Designing a minibinder against a DUF3060 protein

The surface this binder covers is a row of neighbouring strands and their loops on a DUF3060 domain-containing protein from Mycobacteriaceae. It is rich in glycine, with hydrophobic and small polar side chains scattered across it.

Target sequence: MAGCGQHNNGTVPSSGTSSPTPSTSSTGAQFDIGNTINYVSTGTTTTLDCGDGKSLNVGGFNNTLTVRGTCGTVSIGGGDNKITVDKIDTNINVVGSHNAITYKDGEPKVENLGTGNTINKAG

Starting binder, with 69 residues and three helices: SNAEAIGAFKEVALWMRKNLKDVKVHLRAARFHRNILRQFIDHNGLKDDPEAKEVLREMEEIIKELEAQ

Predicted starting complex, target first:
């Protein structure tokens, strides 16, 4: 009779993580002007796609970005961003602070005008 | 949408003001964002939009504060 004629709490509901719900984005804005992708946000995780040679501008802070395709020019002006890019063809310019950029392919011209930024080719 | 983009720039401005002590905010980074915002406003015909004008004004004020330091 284990006291338990009252409602038994032995069923443990899983804490509310049931499906792979993306809760990674708090606010994000991507807008394209001509052949340039602009992404300005704070605290987001997302994937962008340069396709075949679009340029990319990244602003804002604490973003984690995966960038597919081939980018022409990549410009980073925010802070504390972590960015991985498949390929950069022309150049990469960084004017923000504490951004970590890795690209897998390409021989871009590298201009690092900010502070504490890391720009590396993988492999 | 235009409203989402304006909102994102408002968040960037707020983050810059809140983090001036804890995260180094560089004048180049502030100008970078202001320049992108100007292009957005121009491209979408938002020069007379009250919210777009206010966000641009806020960005310009941040730049002035950084220049005065």
């Amino acid at each position: 009779m284990a006291g338990c004629g009252q409602h038994n709490n032995g069923t443990v509901p899983s804490s509310g993580t049931s499906s792979p719900t993306p809760s990674t984005s708090s606010t994000g804005a991507q807008f394209d002007i001509g052949n340039t992708i602009n992404y300005v946000s704070t605290g987001t995780t997302t994937t962008l796609d340069c396709g075949d040679g679009k340029s990319l501008n990244v602003g804002g802070f604490n973003n984690t970005l995966t960038v597919r395709g081939t980018c022409g020019t990549v410009s980073i002006g925010g802070g504390d961003n972590k960015i991985t890019v498949d390929k950069i063809d022309t150049n990469i310019n960084v004017v923000g602070s504490h951004n970590a950029i890795t690209y897998k392919d390409g021989e871009p011209k590298v201009e690092n005008l900010g502070t504490g930024n890391t720009i590396n080719k993988a492999g | 949408s235009n409203a989402e983009a304006i909102g994102a720039f408002k968040e960037v401005a707020l983050w810059m003001r809140k983090n001036l002590k804890d995260v180094k905010v560089h004048l180049r980074a502030a100008r970078f964002h202001r320049n992108i915002l100007r292009q957005f406003i121009d491209h979408n015909g938002l020069k007379d939009d009250p919210e777009a004008k206010e966000v641009l004004r806020e960005m310009e004020e941040i730049i002035k504060e950084l220049e005065a330091q």

All structures and binding effects here are computed predictions, not laboratory measurements. Each round makes one or two swaps in the reference, the best binder so far.

Problem: Binder Val12, in helix 1, grazes target Gly60 and Phe61, while Phe40, in helix 2, rests on target Phe31. What do Val12Ile and Phe40Ile do together?

Solution: The pair is expected to enhance affinity and enters the reference. Ile12 settles against Gly60 and Phe61, its extra carbon perhaps filling a gap. Ile40 still meets Phe31, which gains binder Asn44 as a partner and loses Ile36. This round cannot divide the credit.

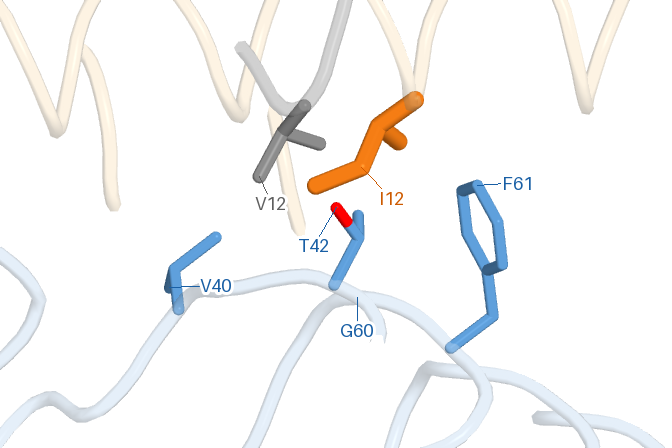
Val12Ile, with the old side chain gray, the new one orange, and target Val40, Thr42, Gly60 and Phe61 blue. Only one of the repeated predictions is pictured each time, with dashes for its possible hydrogen bonds; the text counts only contacts that most of the models share.

Problem: Binder Asn44, in helix 2, now lies against target Phe31. How does Asn44His fare?

Solution: The modelled interaction gets weaker, so Asn44 stays. Histidine also touches Phe31, while distant binder Val25 loses target Gly114. The local contacts offer no clear reason.

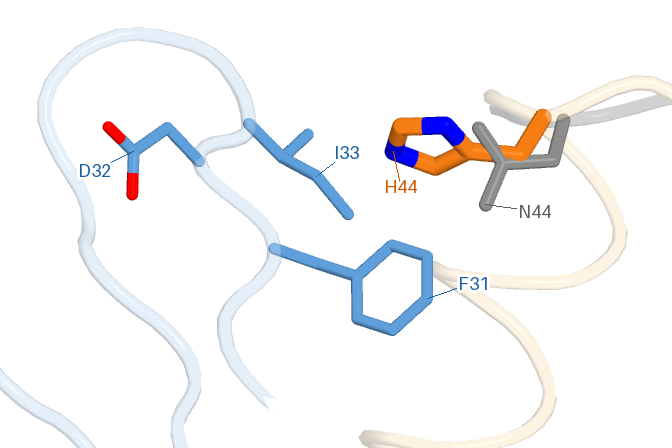
Asn44His beside target Phe31, Asp32 and Ile33.

Problem: Binder Val25, in helix 2, contacts target Gly114 and Thr115. What follows from Val25Met?

Solution: This swap is expected to reduce affinity and is dropped. Methionine keeps Gly114 but trades Thr115 for target Gly96 and Ser97. A compact side chain may suit these loops better than a long, flexible one.

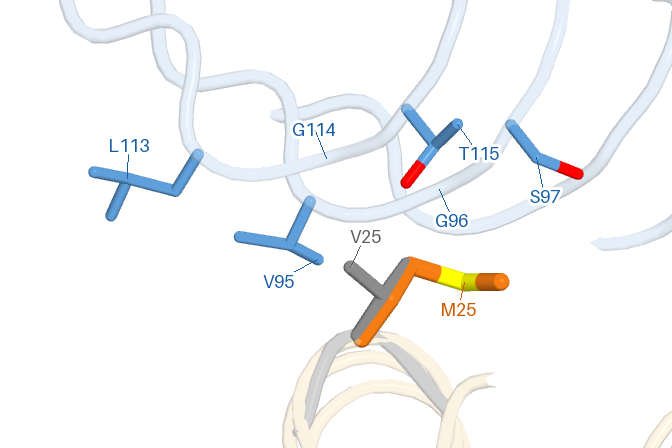
Val25Met with target Gly96, Ser97, Gly114 and Thr115.

Problem: Binder Asn2, in helix 1, brushes target Phe31, and Ile40 sits against it. What happens with Asn2Leu plus Ile40Phe?

Solution: Predicted affinity is about the same, and the reference stands. Leu2 finds no lasting partner, while Phe40 stays on Phe31. Binder Ile36 gains Phe31 and Gln39 gains target Ile33, but Ala5 and Asn44 lose Phe31, so the changes may cancel.

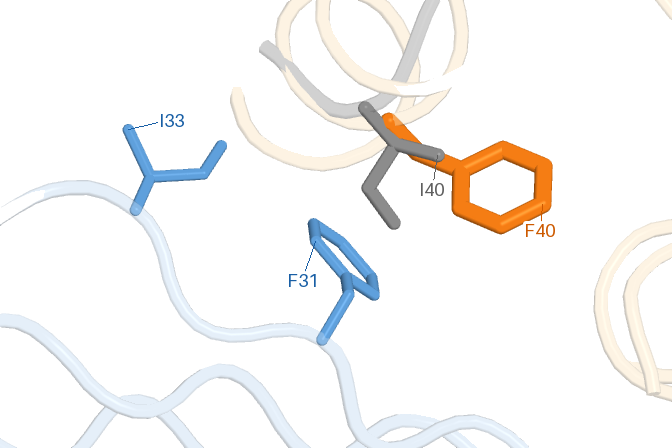
Ile40Phe near target Phe31 and Ile33.

Problem: Binder Phe32, in helix 2, spans target Asn57, Val58, Ser75, Ile76, Gly77 and Val95. What does Phe32Ser do?

Solution: The modelled interaction gets far weaker, and Phe32 is retained. The binder can no longer be placed reliably on the target. Small, polar serine presumably cannot replace a broad ring covering several strands.

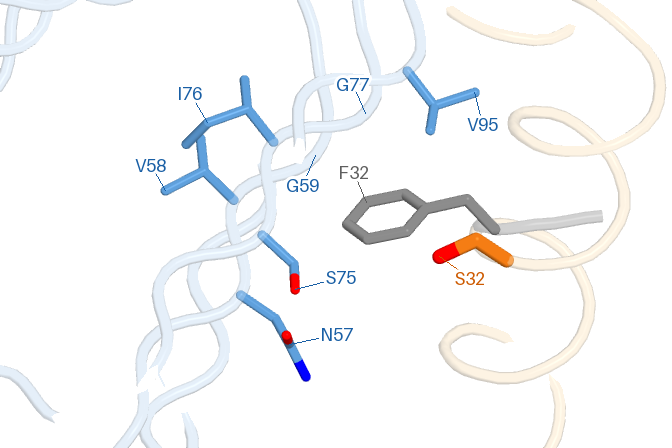
Phe32Ser with target Asn57, Val58, Ser75, Ile76, Gly77 and Val95.

Problem: Binder Leu37, in helix 2, has no lasting contact with the target. What is the effect of Leu37Phe?

Solution: It is expected to reduce affinity, so leucine remains. Phenylalanine does not engage the target either. Contacts leave this unexplained, though the ring might crowd the binder's own helices.

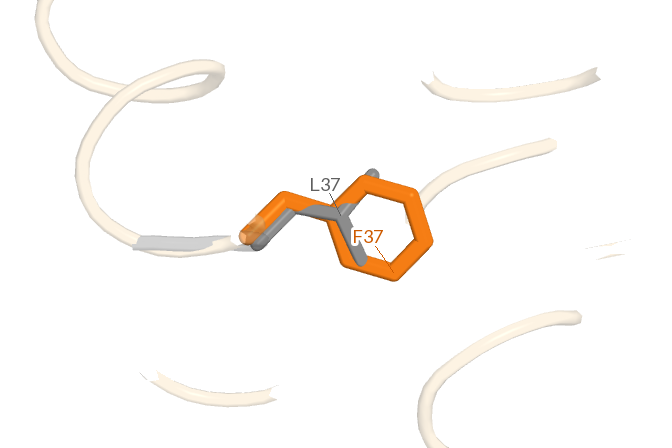
Leu37Phe, with no target residue near enough to draw.

Problem: Binder Asn2 still only skims target Phe31. How does Asn2Leu fare alone?

Solution: The modelled interaction gets stronger, and Leu2 joins the reference. It now lies on Phe31, probably shielding that hydrophobic ring from water, and binder Ile12 gains target Thr42. Binder Asn44 loosens from Phe31, and Ser1 loses a backbone hydrogen bond to target Gly28. Ile40Phe apparently offset this benefit earlier.

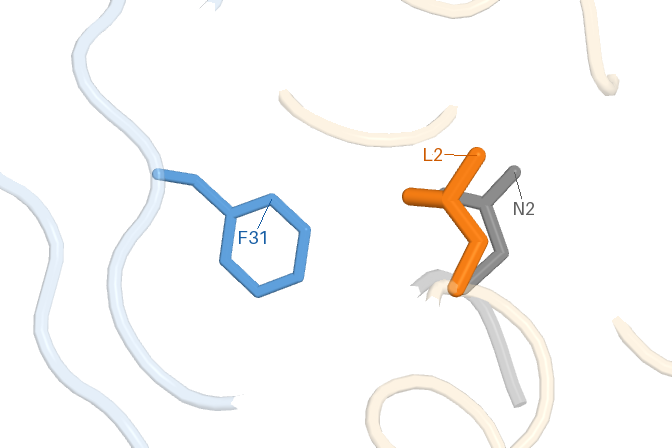
Asn2Leu next to target Phe31.

Problem: Binder Glu11, in helix 1, touches target Thr42 and Phe61, and Phe32 covers its patch of strands. What comes of Glu11Trp with Phe32Leu?

Solution: Together they are expected to reduce affinity, and neither is kept. Trp11 only grazes Phe61, and Leu32 holds just target Ser75 and Ile76. Lost coverage probably outweighs gains elsewhere, including a salt bridge from binder Arg28 to target Glu111, but either swap could be responsible.

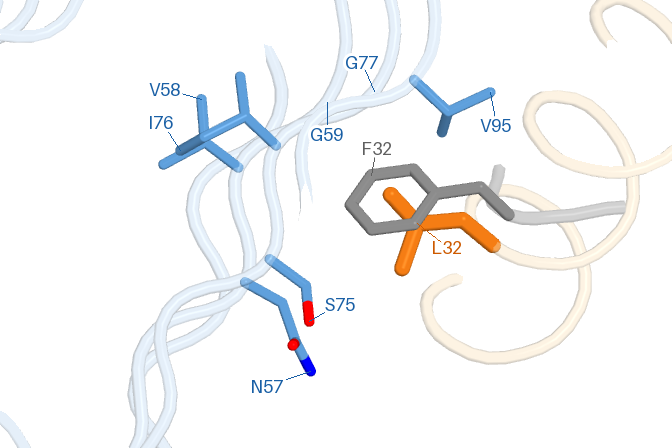
Phe32Leu with target Asn57, Val58, Ser75, Ile76, Gly77 and Val95.

Problem: Binder Ile12 sits among target Thr42, Gly60 and Phe61. What does its isomer do in Ile12Leu?

Solution: The modelled interaction weakens, so Ile12 stays. Leucine keeps only Gly60, and binder Leu2 loses target Phe31, although Ser1 and Ala8 gain contacts. Since size is unchanged, the position of the branch seems to matter.

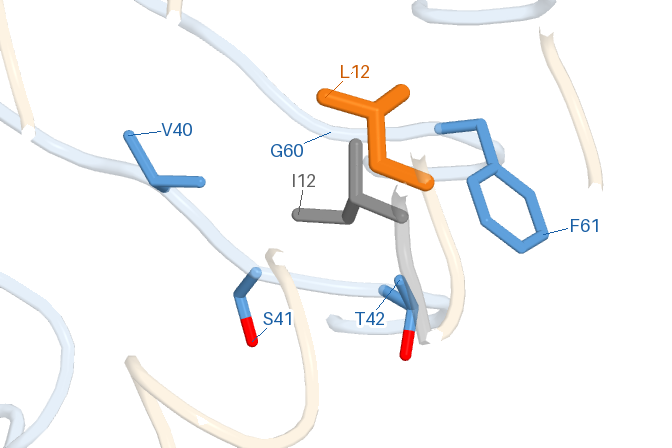
Ile12Leu among target Thr42, Gly60 and Phe61.

Problem: With Leu2 in place, binder Asn44 only brushes target Phe31. What does Asn44His do in this setting?

Solution: Expected affinity hardly moves, and the swap is set aside. Histidine rests on Phe31 without evident benefit. Its earlier cost may have depended on how its neighbours shared that ring.

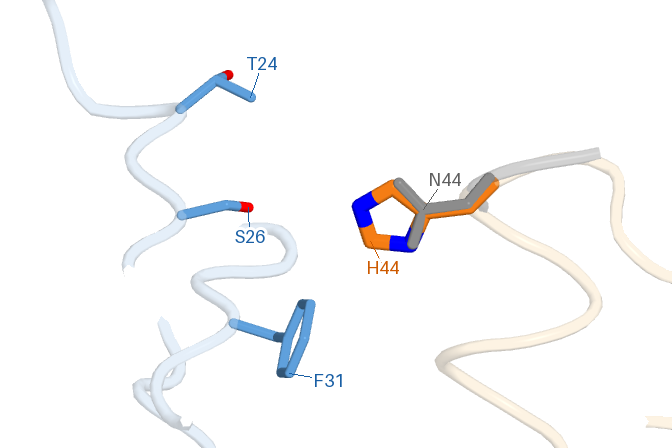
Asn44His with target Thr24, Ser26 and Phe31.

Problem: Binder Leu20, in the loop after helix 1, lightly touches target Ser97. How does Leu20Gln fare?

Solution: It is expected to reduce affinity sharply, so Leu20 remains. Glutamine has no steady target partner. Binder Ile12 loses target Thr42 and Trp15 loses target Gly78, while Ala8 and Asn44 gain contacts. Leucine may help position helix 1 through hydrophobic packing that polar glutamine cannot supply.

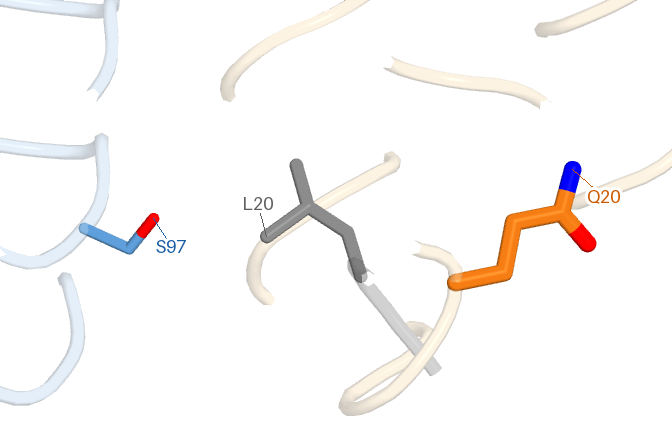
Leu20Gln near target Ser97.

Problem: Binder Phe9, in helix 1, leans on target Val40. What follows from Phe9Asp?

Solution: The modelled interaction gets weaker, and the swap is discarded. Aspartate scarcely reaches Val40, and binder Glu11 loses target Thr42. A short, charged side chain is probably a poor cover for hydrophobic valine.

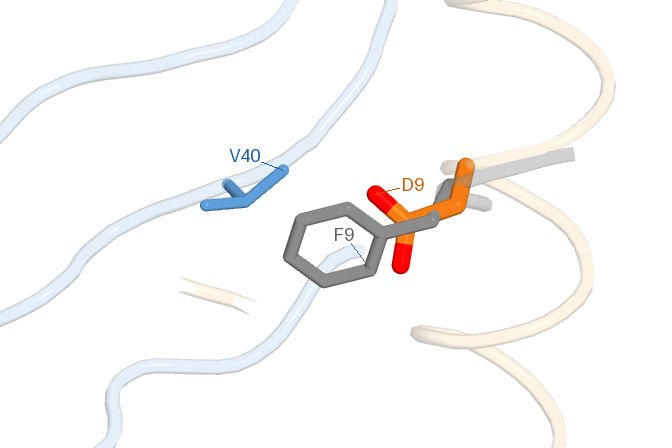
Phe9Asp beside target Val40.

Problem: Binder Ile62, in helix 3, has no lasting contact with the target. What is the effect of Ile62Glu?

Solution: This swap is expected to enhance affinity and enters the reference. Glu62 also stays off the target. Binder Leu20 gains target Gly96 and Val25 gains target Leu113, while Arg28 loses target Val95 and a hydrogen bond to the Leu113 backbone. These shifts do not clearly explain the gain.

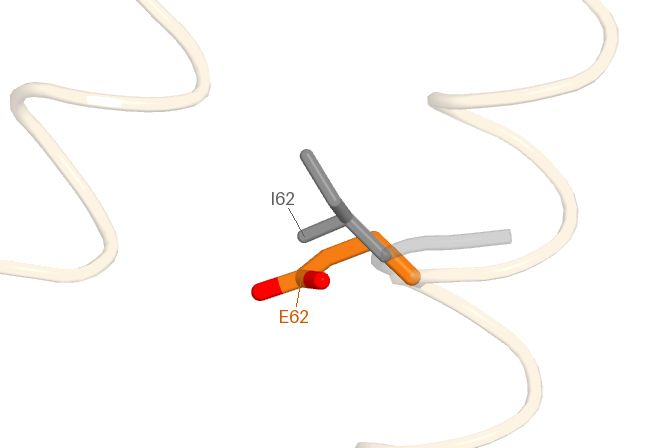
Ile62Glu, with no target residue near enough to draw.

Problem: Binder Glu11 lies against target Thr42 and Phe61, now hydrogen bonding to Thr42. What does Glu11Leu do?

Solution: The modelled interaction is about as strong as before, and Glu11 stays. Leucine gives up Thr42 and only skims Phe61. The hydrogen bond may be worth little because water can satisfy the same groups.

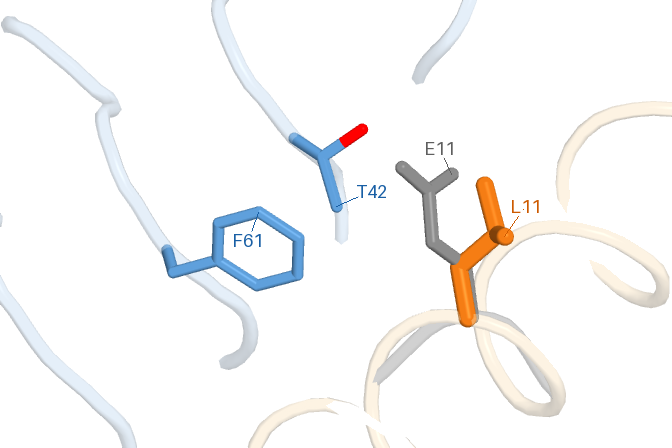
Glu11Leu with target Thr42 and Phe61.

Problem: Binder Ile12 still meets target Thr42, Gly60 and Phe61. How does Ile12Trp fare?

Solution: The modelled interaction becomes much weaker, and the reference holds. Tryptophan keeps Gly60 and Phe61, adds target Val40 and Ser41, and hydrogen bonds to Thr42. However, binder Glu11 loses Thr42 and Val25 loses target Gly96. The bulky ring may disturb the fit around it, despite touching more itself.

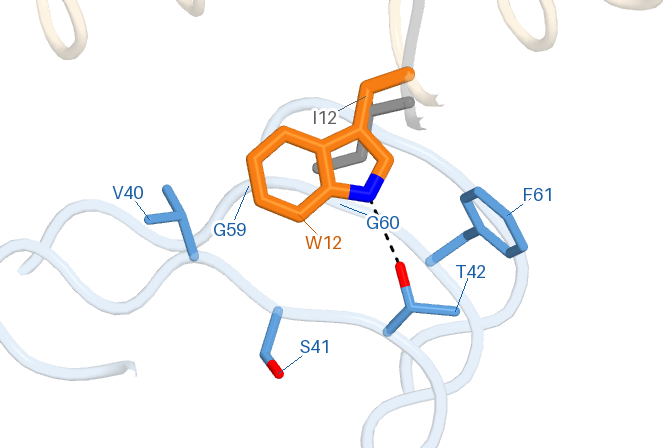
Ile12Trp among target Val40, Ser41, Thr42, Gly60 and Phe61.

Problem: Binder Glu11 engages target Thr42 and Phe61, and Asn44 grazes target Phe31. What happens with Glu11Leu plus Asn44Phe?

Solution: Predicted affinity is essentially unchanged, so neither is adopted. Leu11 again only brushes Phe61, while Phe44 lies on Phe31. Since Glu11Leu alone is neutral, the added ring seems to contribute little.

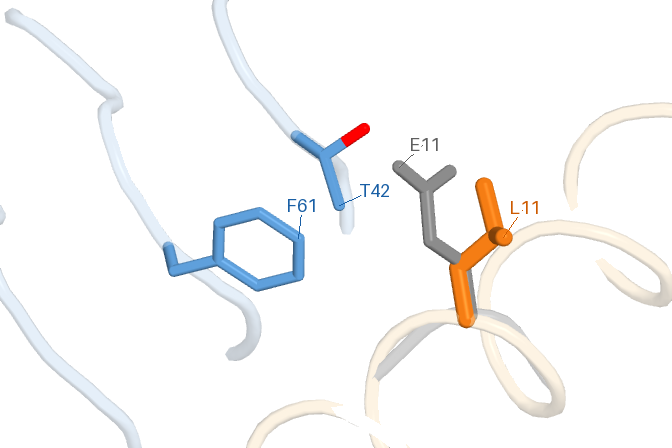
Glu11Leu, from the paired swaps, beside target Thr42 and Phe61.

Problem: In binder helix 1, Phe9 contacts target Val40, and Trp15 covers target Phe61, Gly78 and Gly79. What comes of Phe9Trp with Trp15Asn?

Solution: The pair is expected to reduce affinity and is dropped. Trp9 keeps Val40, but Asn15 retains only Phe61. Binder Glu11 loses its contacts, while Met16 and Arg28 gain some. Uncovering the glycines, whose exposed backbone suits a flat ring, is a plausible cause, though neither swap is tested alone.

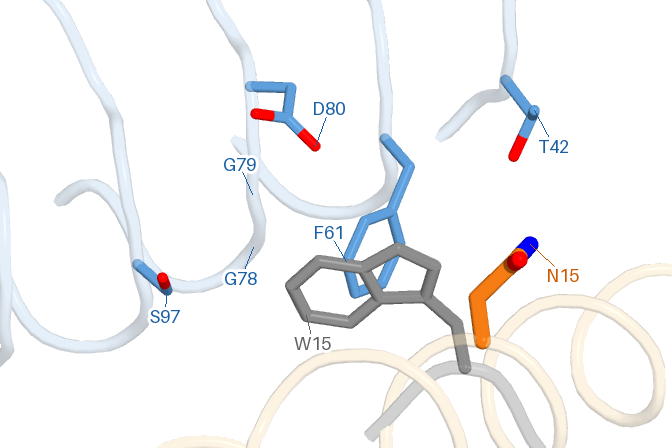
Trp15Asn with target Phe61, Gly78 and Gly79.

The best design overall carries Asn2Leu, Val12Ile, Phe40Ile and Ile62Glu, and its modelled interaction is far stronger than that of the starting binder.

Final sequence: SLAEAIGAFKEIALWMRKNLKDVKVHLRAARFHRNILRQIIDHNGLKDDPEAKEVLREMEEEIKELEAQ

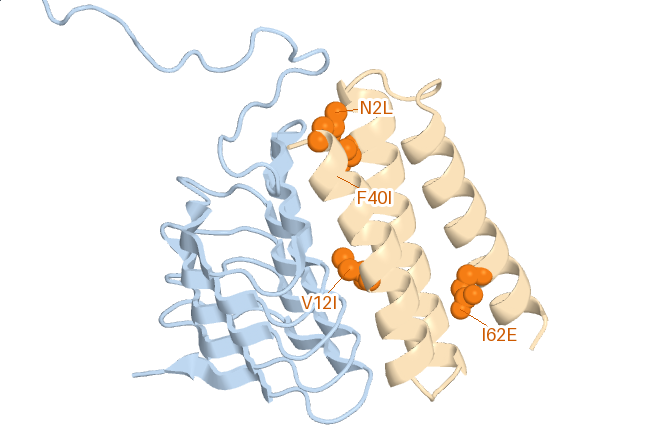
The final complex, with the target pale blue, the binder pale orange and the changed side chains as orange spheres.

The predictions favor a largely hydrophobic interface carried by binder helices 1 and 2. It wants a broad ring at binder position 32, across the strands, and isoleucine at 12, against target Thr42, Gly60 and Phe61. Aliphatic side chains at 2 and 40 suit target Phe31, phenylalanine at 9 suits target Val40, and compact valine at 25 suits the loops. Binder Trp15 is probably worth keeping over the glycines. Leu20 and Glu62 are favored too, despite little or no target contact.

The predictions argue against serine at binder position 32, glutamine at 20 and tryptophan at 12 most strongly, and also against leucine at 12, aspartate at 9, methionine at 25 and phenylalanine at 37. The swaps tried at 11 and 44 bring no predicted gain. On this surface, a matching shape appears to count for more than added bulk.